Designing a nanobody against the ethyl tert-butyl ether degradation protein EthD

The target, EthD from Alphaproteobacteria: MGLYTYVAFICPTPGREEEFDHWYDTVHMPDVARMPGVVSARRFHIERIKTKDWEPPAWRSMAIYELETDDPEITLAAIREASGTDIMPLSDAMTKDGMLTIVGRPTASIG

The starting nanobody, numbered sequentially along the chain: DVQLQASGGGSVQAGGSLRLSCVASQNLSEFMLVGWYRQVPGSQRERVALIFIDKPSYAGSVEGRFTISRDNAKNSIYLQMNNLKPEDSAVYYCRAMGRRDYWGQGTQVTVSS

Backbone model:
């Protein structure tokens, strides 16, 4: 059993940002949080992106999920299998173009 | 360690029915996402039906004909397959996903026209 952090950078459909926020916070994030291994979830409005020499996608939202699992690929597979089905319905207020997902294993902390 | 044993496959004529069973060696209640997949030789396994906790979901090709269920007290997952078609012929695999991800060994379903 180990601890992992799963981060998603997401682009709302332009012009539907309030719809995205409401749907993500009331429907999608709870659905993801119920997947095997997810122990907590938080969503952030991205205030600033800084890159050196490339143009990132227009990520406006970031979701962070803390995982407790023997293998985070199990959680990712469960999300993949459920996504777009009646178990985890998706909204047109979210685009998948430019979405970035990251899994990290915490190794150090302060505080 | 959990083992999944699938059974109930066989040969049937089109329009017929079969019921698949999958028995977990222990603690099926610890798996929030369980389901059935199928595979024809040379192809990837495809999702047939899932249950998340108590909510089922079906592939469009089987909706209305197949019913998935689970009985945690018996550590069992079932797939009732009605109005079978030749294109339903495949090896059917059960899967249980929780803290670990387990697959059964499969059971052959053959539907003749």
């Amino acid at each position: 059993m180990g601890l992992y952090t799963y981060v998603a950078f997401i682009c709302p459909t332009p012009g539907r940002e309030e719809e995205f926020d409401h749907w993500y916070d009331t429907v999608h994030m709870p659905d993801v949080a119920r997947m095997p291994g997810v122990v907590s979830a938080r969503r952030f409005h991205i205030e600033r992106i800084k890159t050196k020499d490339w143009e990132p996608p227009a990520w406006r939202s970031m979701a962070i999920y803390e995982l407790e699992t023997d293998d985070p690929e199990i959680t990712l597979a469960a999300i993949r299998e459920a996504s777009g089905t009646d178990i985890m319905p998706l909204s047109d207020a979210m685009t998948k173009d430019g979405m970035l997902t990251i899994v990290g294993r915490p190794t150090a902390s302060i505080g | 360690d959990v083992q999944l044993q699938a059974s109930g496959g066989g040969s049937v004529q089109a329009g017929g029915s079969l019921r698949l069973s999958c028995v977990a060696s222990q603690n099926l209640s610890e798996f929030m996402l369980v389901g059935w997949y199928r595979q024809v030789p040379g192809s990837q396994r495809e999702r047939v039906a899932l249950i998340f906790i108590d909510k089922p979901s079906y592939a469009g090709s089987v909706e209305g004909r197949f019913t998935i269920s689970r009985d945690n007290a018996k550590n069992s997952i079932y797939l009732q397959m009605n109005n079978l078609k030749p294109e339903d012929s495949a090896v059917y695999y059960c899967r249980a996903m929780g803290r670990r991800d387990y697959w059964g060994q499969g059971t052959q379903v053959t539907v003749s026209s």

All structures and binding effects here are model predictions, and experiments might tell a different story.

1. The first round paired S57D in CDR2 with R100F in CDR3, and predicted affinity rose. S57 had rested against the target's I87. The aspartate kept that contact, reached T85 and hydrogen-bonded to the backbone of the target's D86, despite the like charge nearby. F100 lay against the target's D70, where arginine had formed a salt bridge. Either mutation could have supplied the gain, and both were carried forward.

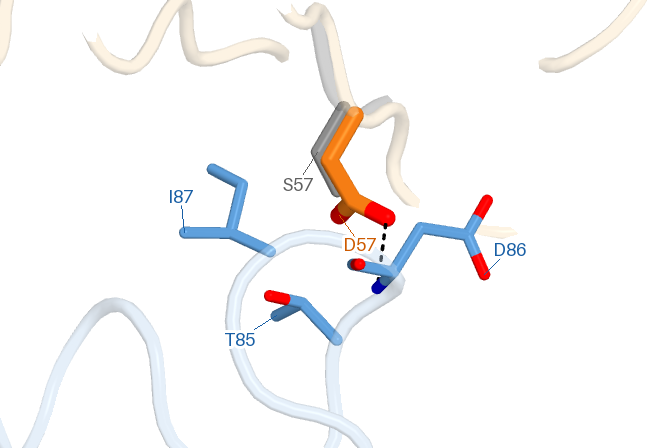
S57D is shown beside the target's T85, D86 and I87, with the old side chain in gray, the new one in orange and target residues in blue. In every panel, a dashed line is a polar contact in that particular model; the text follows the consensus of the predictions, so the two can differ.

2. R95W, in CDR3, was predicted to be very harmful. R95 had formed a salt bridge with the target's E81, a helix residue also held by the nanobody's Y37 and R47. With tryptophan there, the complex could not be placed reliably. A bulky, neutral ring probably made a poor substitute for that charge pair, and R95 stayed.

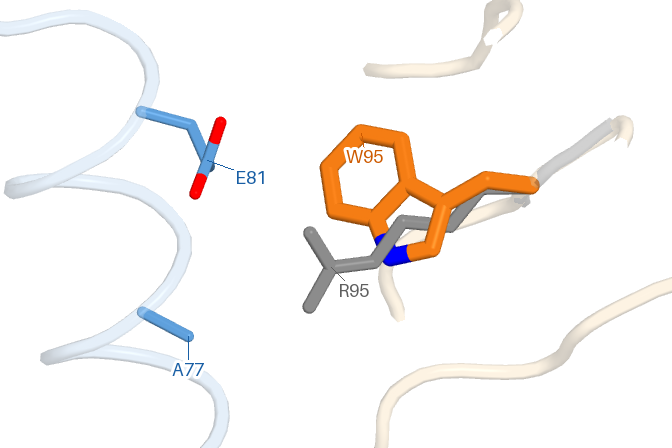
R95W is overlaid on the earlier design's pose, near the target's A77 and E81.

3. With F100Y, predicted binding was essentially unchanged. Tyrosine lay against the target's D70 as phenylalanine had, and added a hydrogen bond to it. Polar groups give up bonds to water when they pair, which may explain why this one brought no clear benefit. F100 was retained.

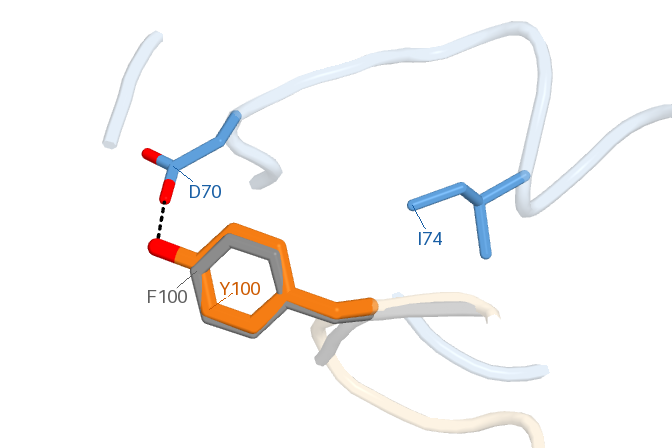
F100Y appears with the target's D70 and I74.

4. F100I ranked far lower than the best design so far. Phenylalanine had leaned on the target's D70, whereas the isoleucine variant had no dependable binding geometry. Arginine, phenylalanine and tyrosine had all been accommodated here, so the shorter, beta-branched side chain may have lacked reach or disturbed the loop. The mutation was dropped.

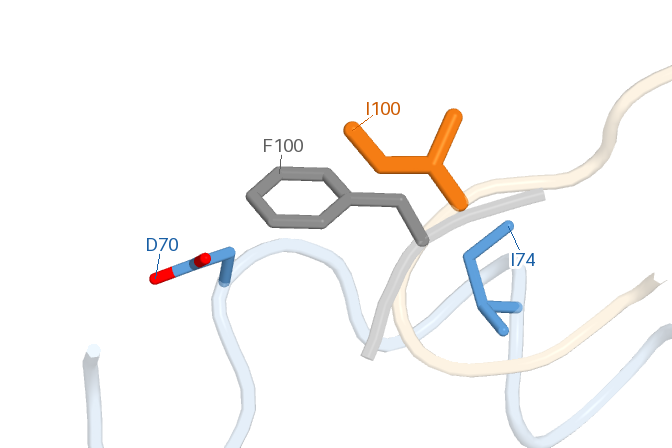
F100I is drawn alongside the target's D70 and I74.

5. Combining L50R in CDR2 with F100R sent predicted affinity sharply down. L50 had sat against the target's E81 and I87, and F100 against D70, but the new arrangement was too uncertain to read. Since the starting design had tolerated R100, suspicion fell on putting a long, charged side chain next to the nonpolar I87. L50R was not tested alone, however, and neither mutation was kept.

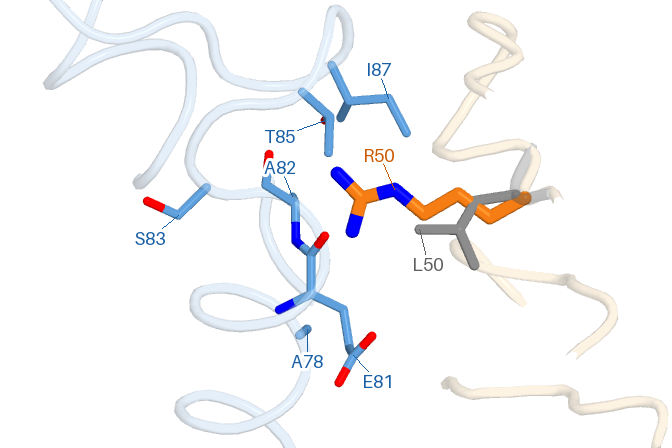
L50R is superimposed on the earlier design's pose, among the target's A78, E81, A82, T85 and I87.

6. P56T, in CDR2, was predicted to improve binding. Proline had made no consistent contact, and threonine only grazed the target's D86. The clearer change was in the nanobody's neighboring K55, which gave up its packing and backbone hydrogen bond with D86 and settled against I87, near the positive charge of the target's R34. Removing the rigid proline may have let the loop sit more comfortably. T56 joined the best design so far.

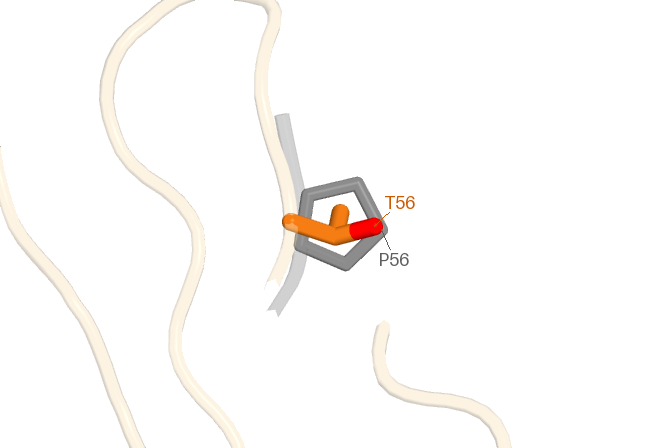
P56T is shown by itself, as no target residue is close enough to be drawn.

7. D57S and F100R together restored the starting residues at those positions, and predicted binding was reduced. Serine still touched the target's T85 and I87 but lost the hydrogen bond to the D86 backbone. Arginine merely brushed the target's D70 and I74, without recovering its salt bridge. New packing between the nanobody's R47 and the target's E81 evidently did not compensate. D57 and F100 stayed, their separate contributions still unresolved.

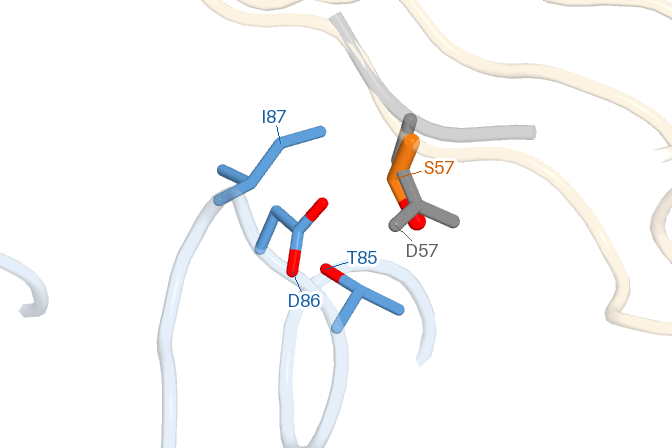
D57S is pictured next to the target's T85, D86 and I87.

8. D101W, in CDR3, was predicted to impair binding severely. The small aspartate had rested against the target's I74, and the tryptophan variant yielded no trustworthy complex. A nonpolar neighbor might seem to invite an aromatic ring, but there may have been too little room beside this helix. D101 remained.

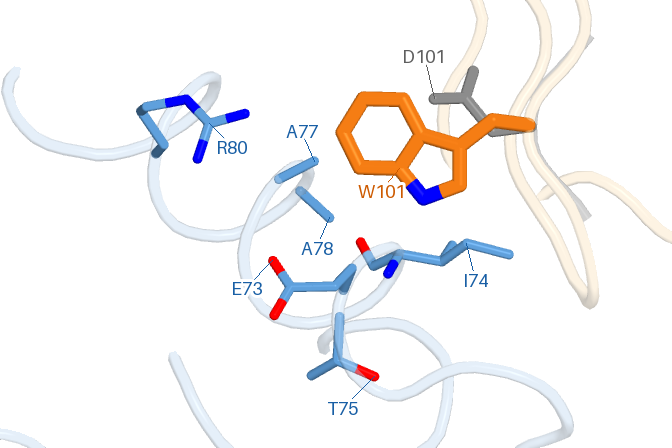
D101W is laid onto the earlier design's pose, near target residues including E73, I74, A77 and A78.

9. Predicted affinity fell with K55L in CDR2. In the best design so far, the lysine formed a salt bridge with the target's D31 while lying against I87. Leucine kept only the I87 contact, and the nanobody's R99 also lost touch with the target's M1. Pairing with D31 seemed to be worth more than relief from the like charge of the target's R34, so K55 was kept.

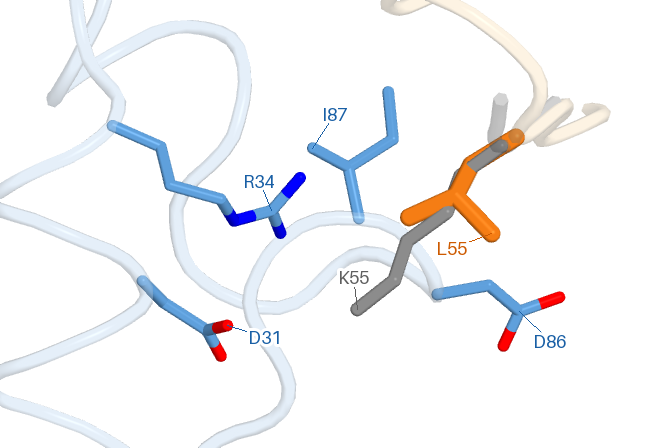
K55L is seen with the target's D31, R34, D86 and I87.

10. The double mutation F52Y and R99L, spanning CDR2 and CDR3, ranked lower. Tyrosine preserved phenylalanine's packing on the target's R34, M35 and I87 and added a hydrogen bond to the R34 backbone. Leucine still touched the target's M1 but could not make arginine's salt bridge to D70. That loss was a plausible cause, though a poorly fitting hydroxyl at position 52 could not be excluded. Both were discarded.

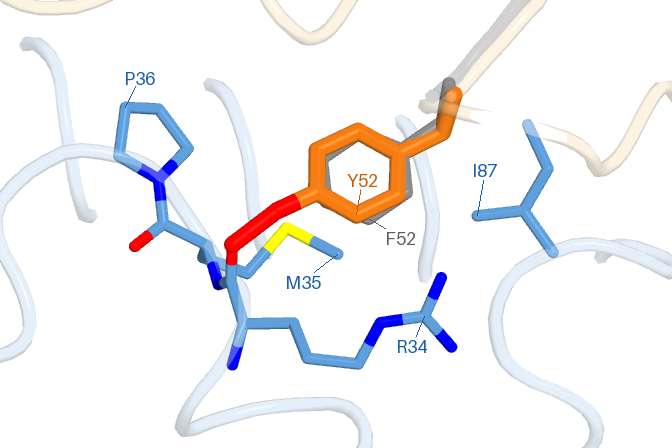
F52Y is displayed against the target's R34, M35, P36 and I87.

11. With D54W in CDR2, predicted binding was greatly reduced. D54 had been forming a salt bridge with the target's R34, and without it no reliable pose emerged. Tryptophan both removed a complementary charge and added considerable bulk to the loop, either of which might have been responsible. The aspartate stayed.

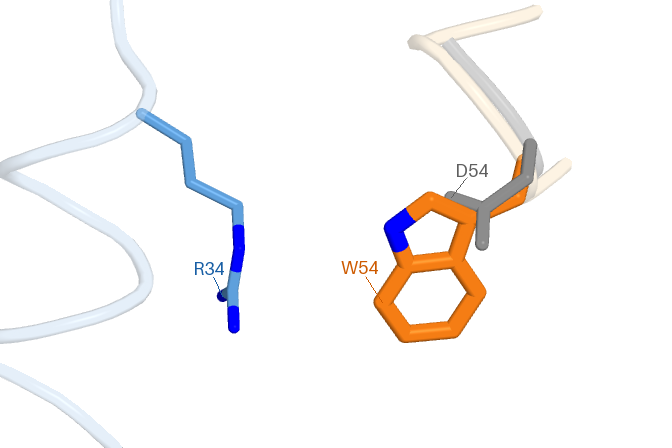
D54W is shown near the target's R34.

12. R95H ranked far below the best design so far and was set aside. As with tryptophan, the model could not settle on how the variant bound. Histidine is shorter than arginine and mostly uncharged at neutral pH, so it is ill suited to replacing the salt bridge to the target's E81. Together, the two substitutions suggested that this position needed both reach and positive charge.

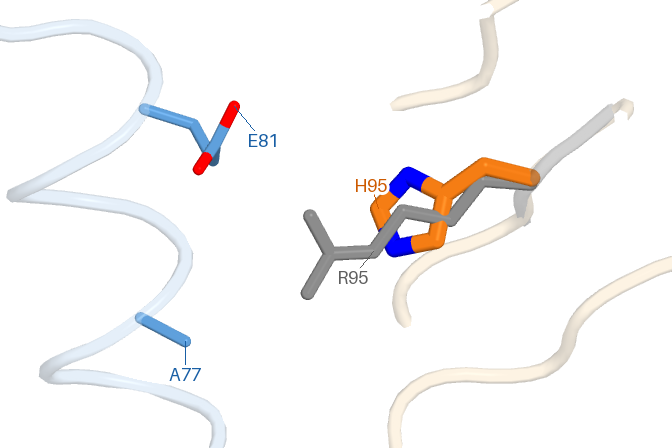
R95H is placed on the earlier design's pose, beside the target's A77 and E81.

13. D101E was predicted to be harmful, though less so than tryptophan had been. Glutamate kept the negative charge but only skimmed the target's I74, against which aspartate had packed. Both larger replacements had now fared worse, pointing to a preference for a compact side chain, and D101 was retained.

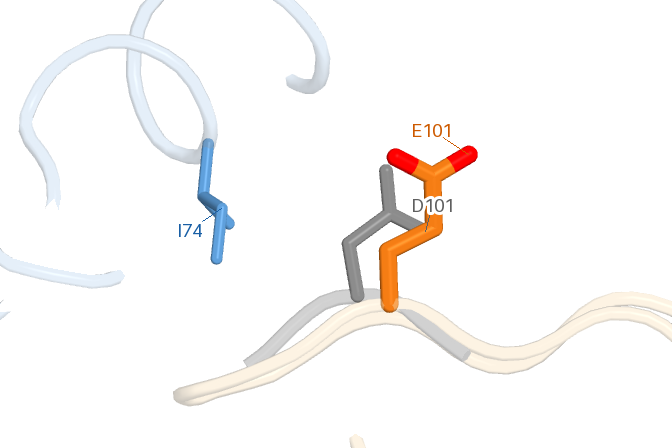
D101E appears next to the target's I74.

14. When F52L and D57E were made together in CDR2, predicted affinity fell steeply. F52 had covered the target's R34, M35 and I87, while D57 had lain along T85, D86 and I87 and hydrogen-bonded to the D86 backbone. The variant's placement was too doubtful to show what became of these contacts. This round alone could not separate the two mutations, and the pair was rejected.

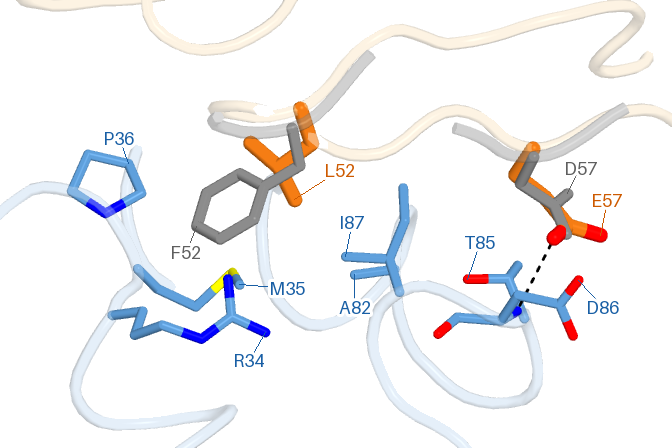
D57E and F52L are drawn with target residues including R34, M35, T85, D86 and I87.

15. I53E, in CDR2, ranked higher and became part of the best design so far. Isoleucine had made only glancing contact with the target's R34, whereas glutamate formed a salt bridge with it. A nonpolar residue that contributed little had given way to a complementary charge, which likely explained the gain and echoed the result at position 54.

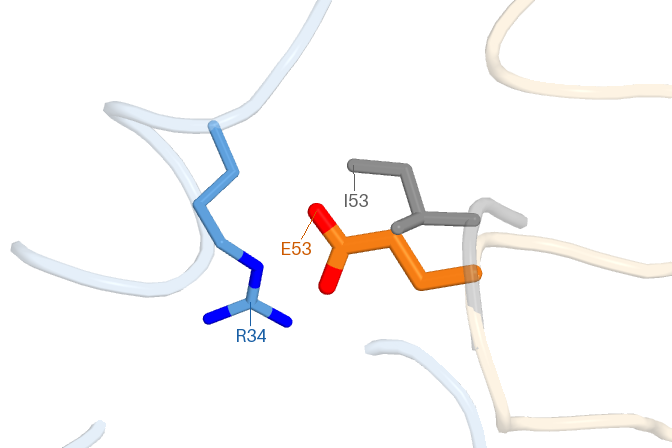
I53E is pictured with the target's R34.

16. F52L on its own was predicted to be helpful and was carried forward. Leucine kept the packing on the target's R34 and I87 but no longer reached M35, and the nanobody's D57 lost its contact with I87. Those losses did not explain the improvement. The result made D57E the likelier culprit in round 14, perhaps because the longer side chain spoiled the backbone hydrogen bond, although E53 had since been added and might have changed how leucine fitted.

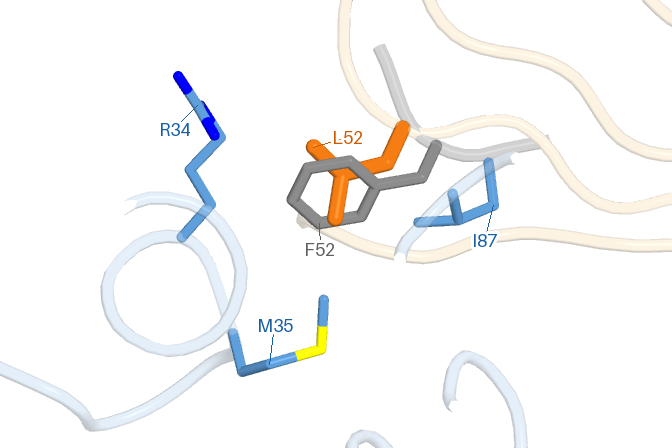
F52L is seen beside the target's R34, M35 and I87.

17. K55R left predicted binding about where it was. Like lysine, arginine paired with the target's D31, sat near R34 and rested on I87, and it added a hydrogen bond to the I87 backbone. Either long, positive side chain appeared to serve, and K55 stayed.

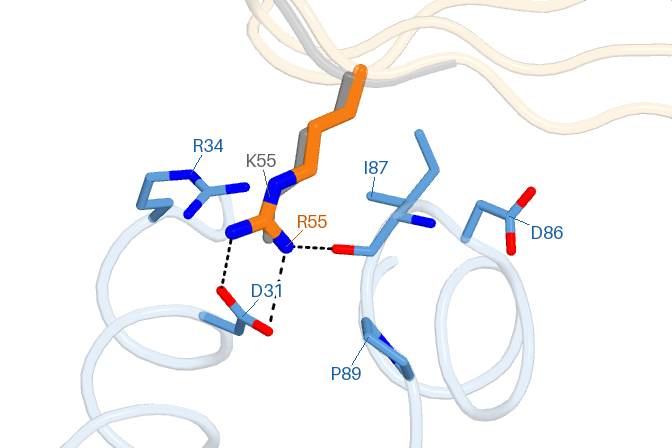
K55R is shown among the target's D31, R34, D86, I87 and P89.

The best design overall came from round 16 and carried F52L, I53E, P56T, S57D and R100F. It ranked far higher than the starting nanobody, and its interface was predicted with confidence.

Its sequence: DVQLQASGGGSVQAGGSLRLSCVASQNLSEFMLVGWYRQVPGSQRERVALILEDKTDYAGSVEGRFTISRDNAKNSIYLQMNNLKPEDSAVYYCRAMGRFDYWGQGTQVTVSS

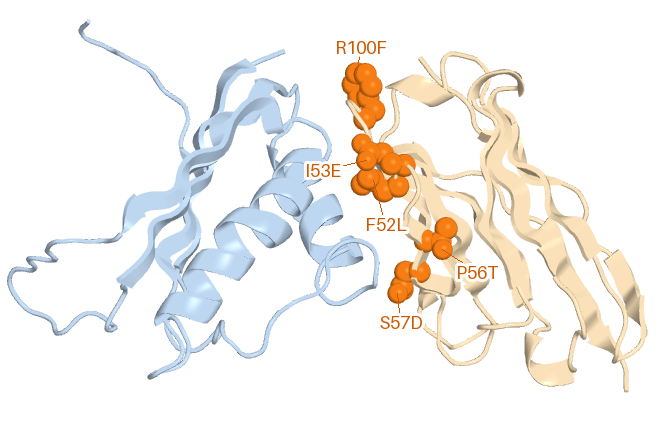
The whole final complex is shown with the target in pale blue, the nanobody in pale orange and the side chains that differ from the start as orange spheres.

The predictions favored a binder that met this target's charges with well-placed partners. The target's E81 was held by the nanobody's Y37, R47 and R95, and arginine was the only residue tried at 95 that held up. The target's R34 favored acidic residues at binder positions 53 and 54, although only E53 bridged to it in the final model. The target's D31 favored lysine or arginine at 55.

Nonpolar contacts filled in the rest: the nanobody's L50 and L52 on the target's I87, M32 on P36, L33 on A78, and M97 on A77 and A78, the last three binder positions being untested. In the binder's loops, the predictions favored threonine over proline at 56, aspartate at 57 facing the target's D86 backbone, and a compact aspartate at 101 against the target's I74. Phenylalanine or tyrosine suited position 100, though F100 made no steady contact in the final model.

The predictions argued against tryptophan at 54, 95 or 101, histidine at 95, leucine at 55, isoleucine at 100 and glutamate at 101. Arginine at 50, glutamate at 57 and leucine at 99 were also suspect, but were only tried alongside other mutations. Extra hydrogen bonds at 55 and 100 brought no clear predicted gain, so a new contact alone was not a reason to keep a mutation.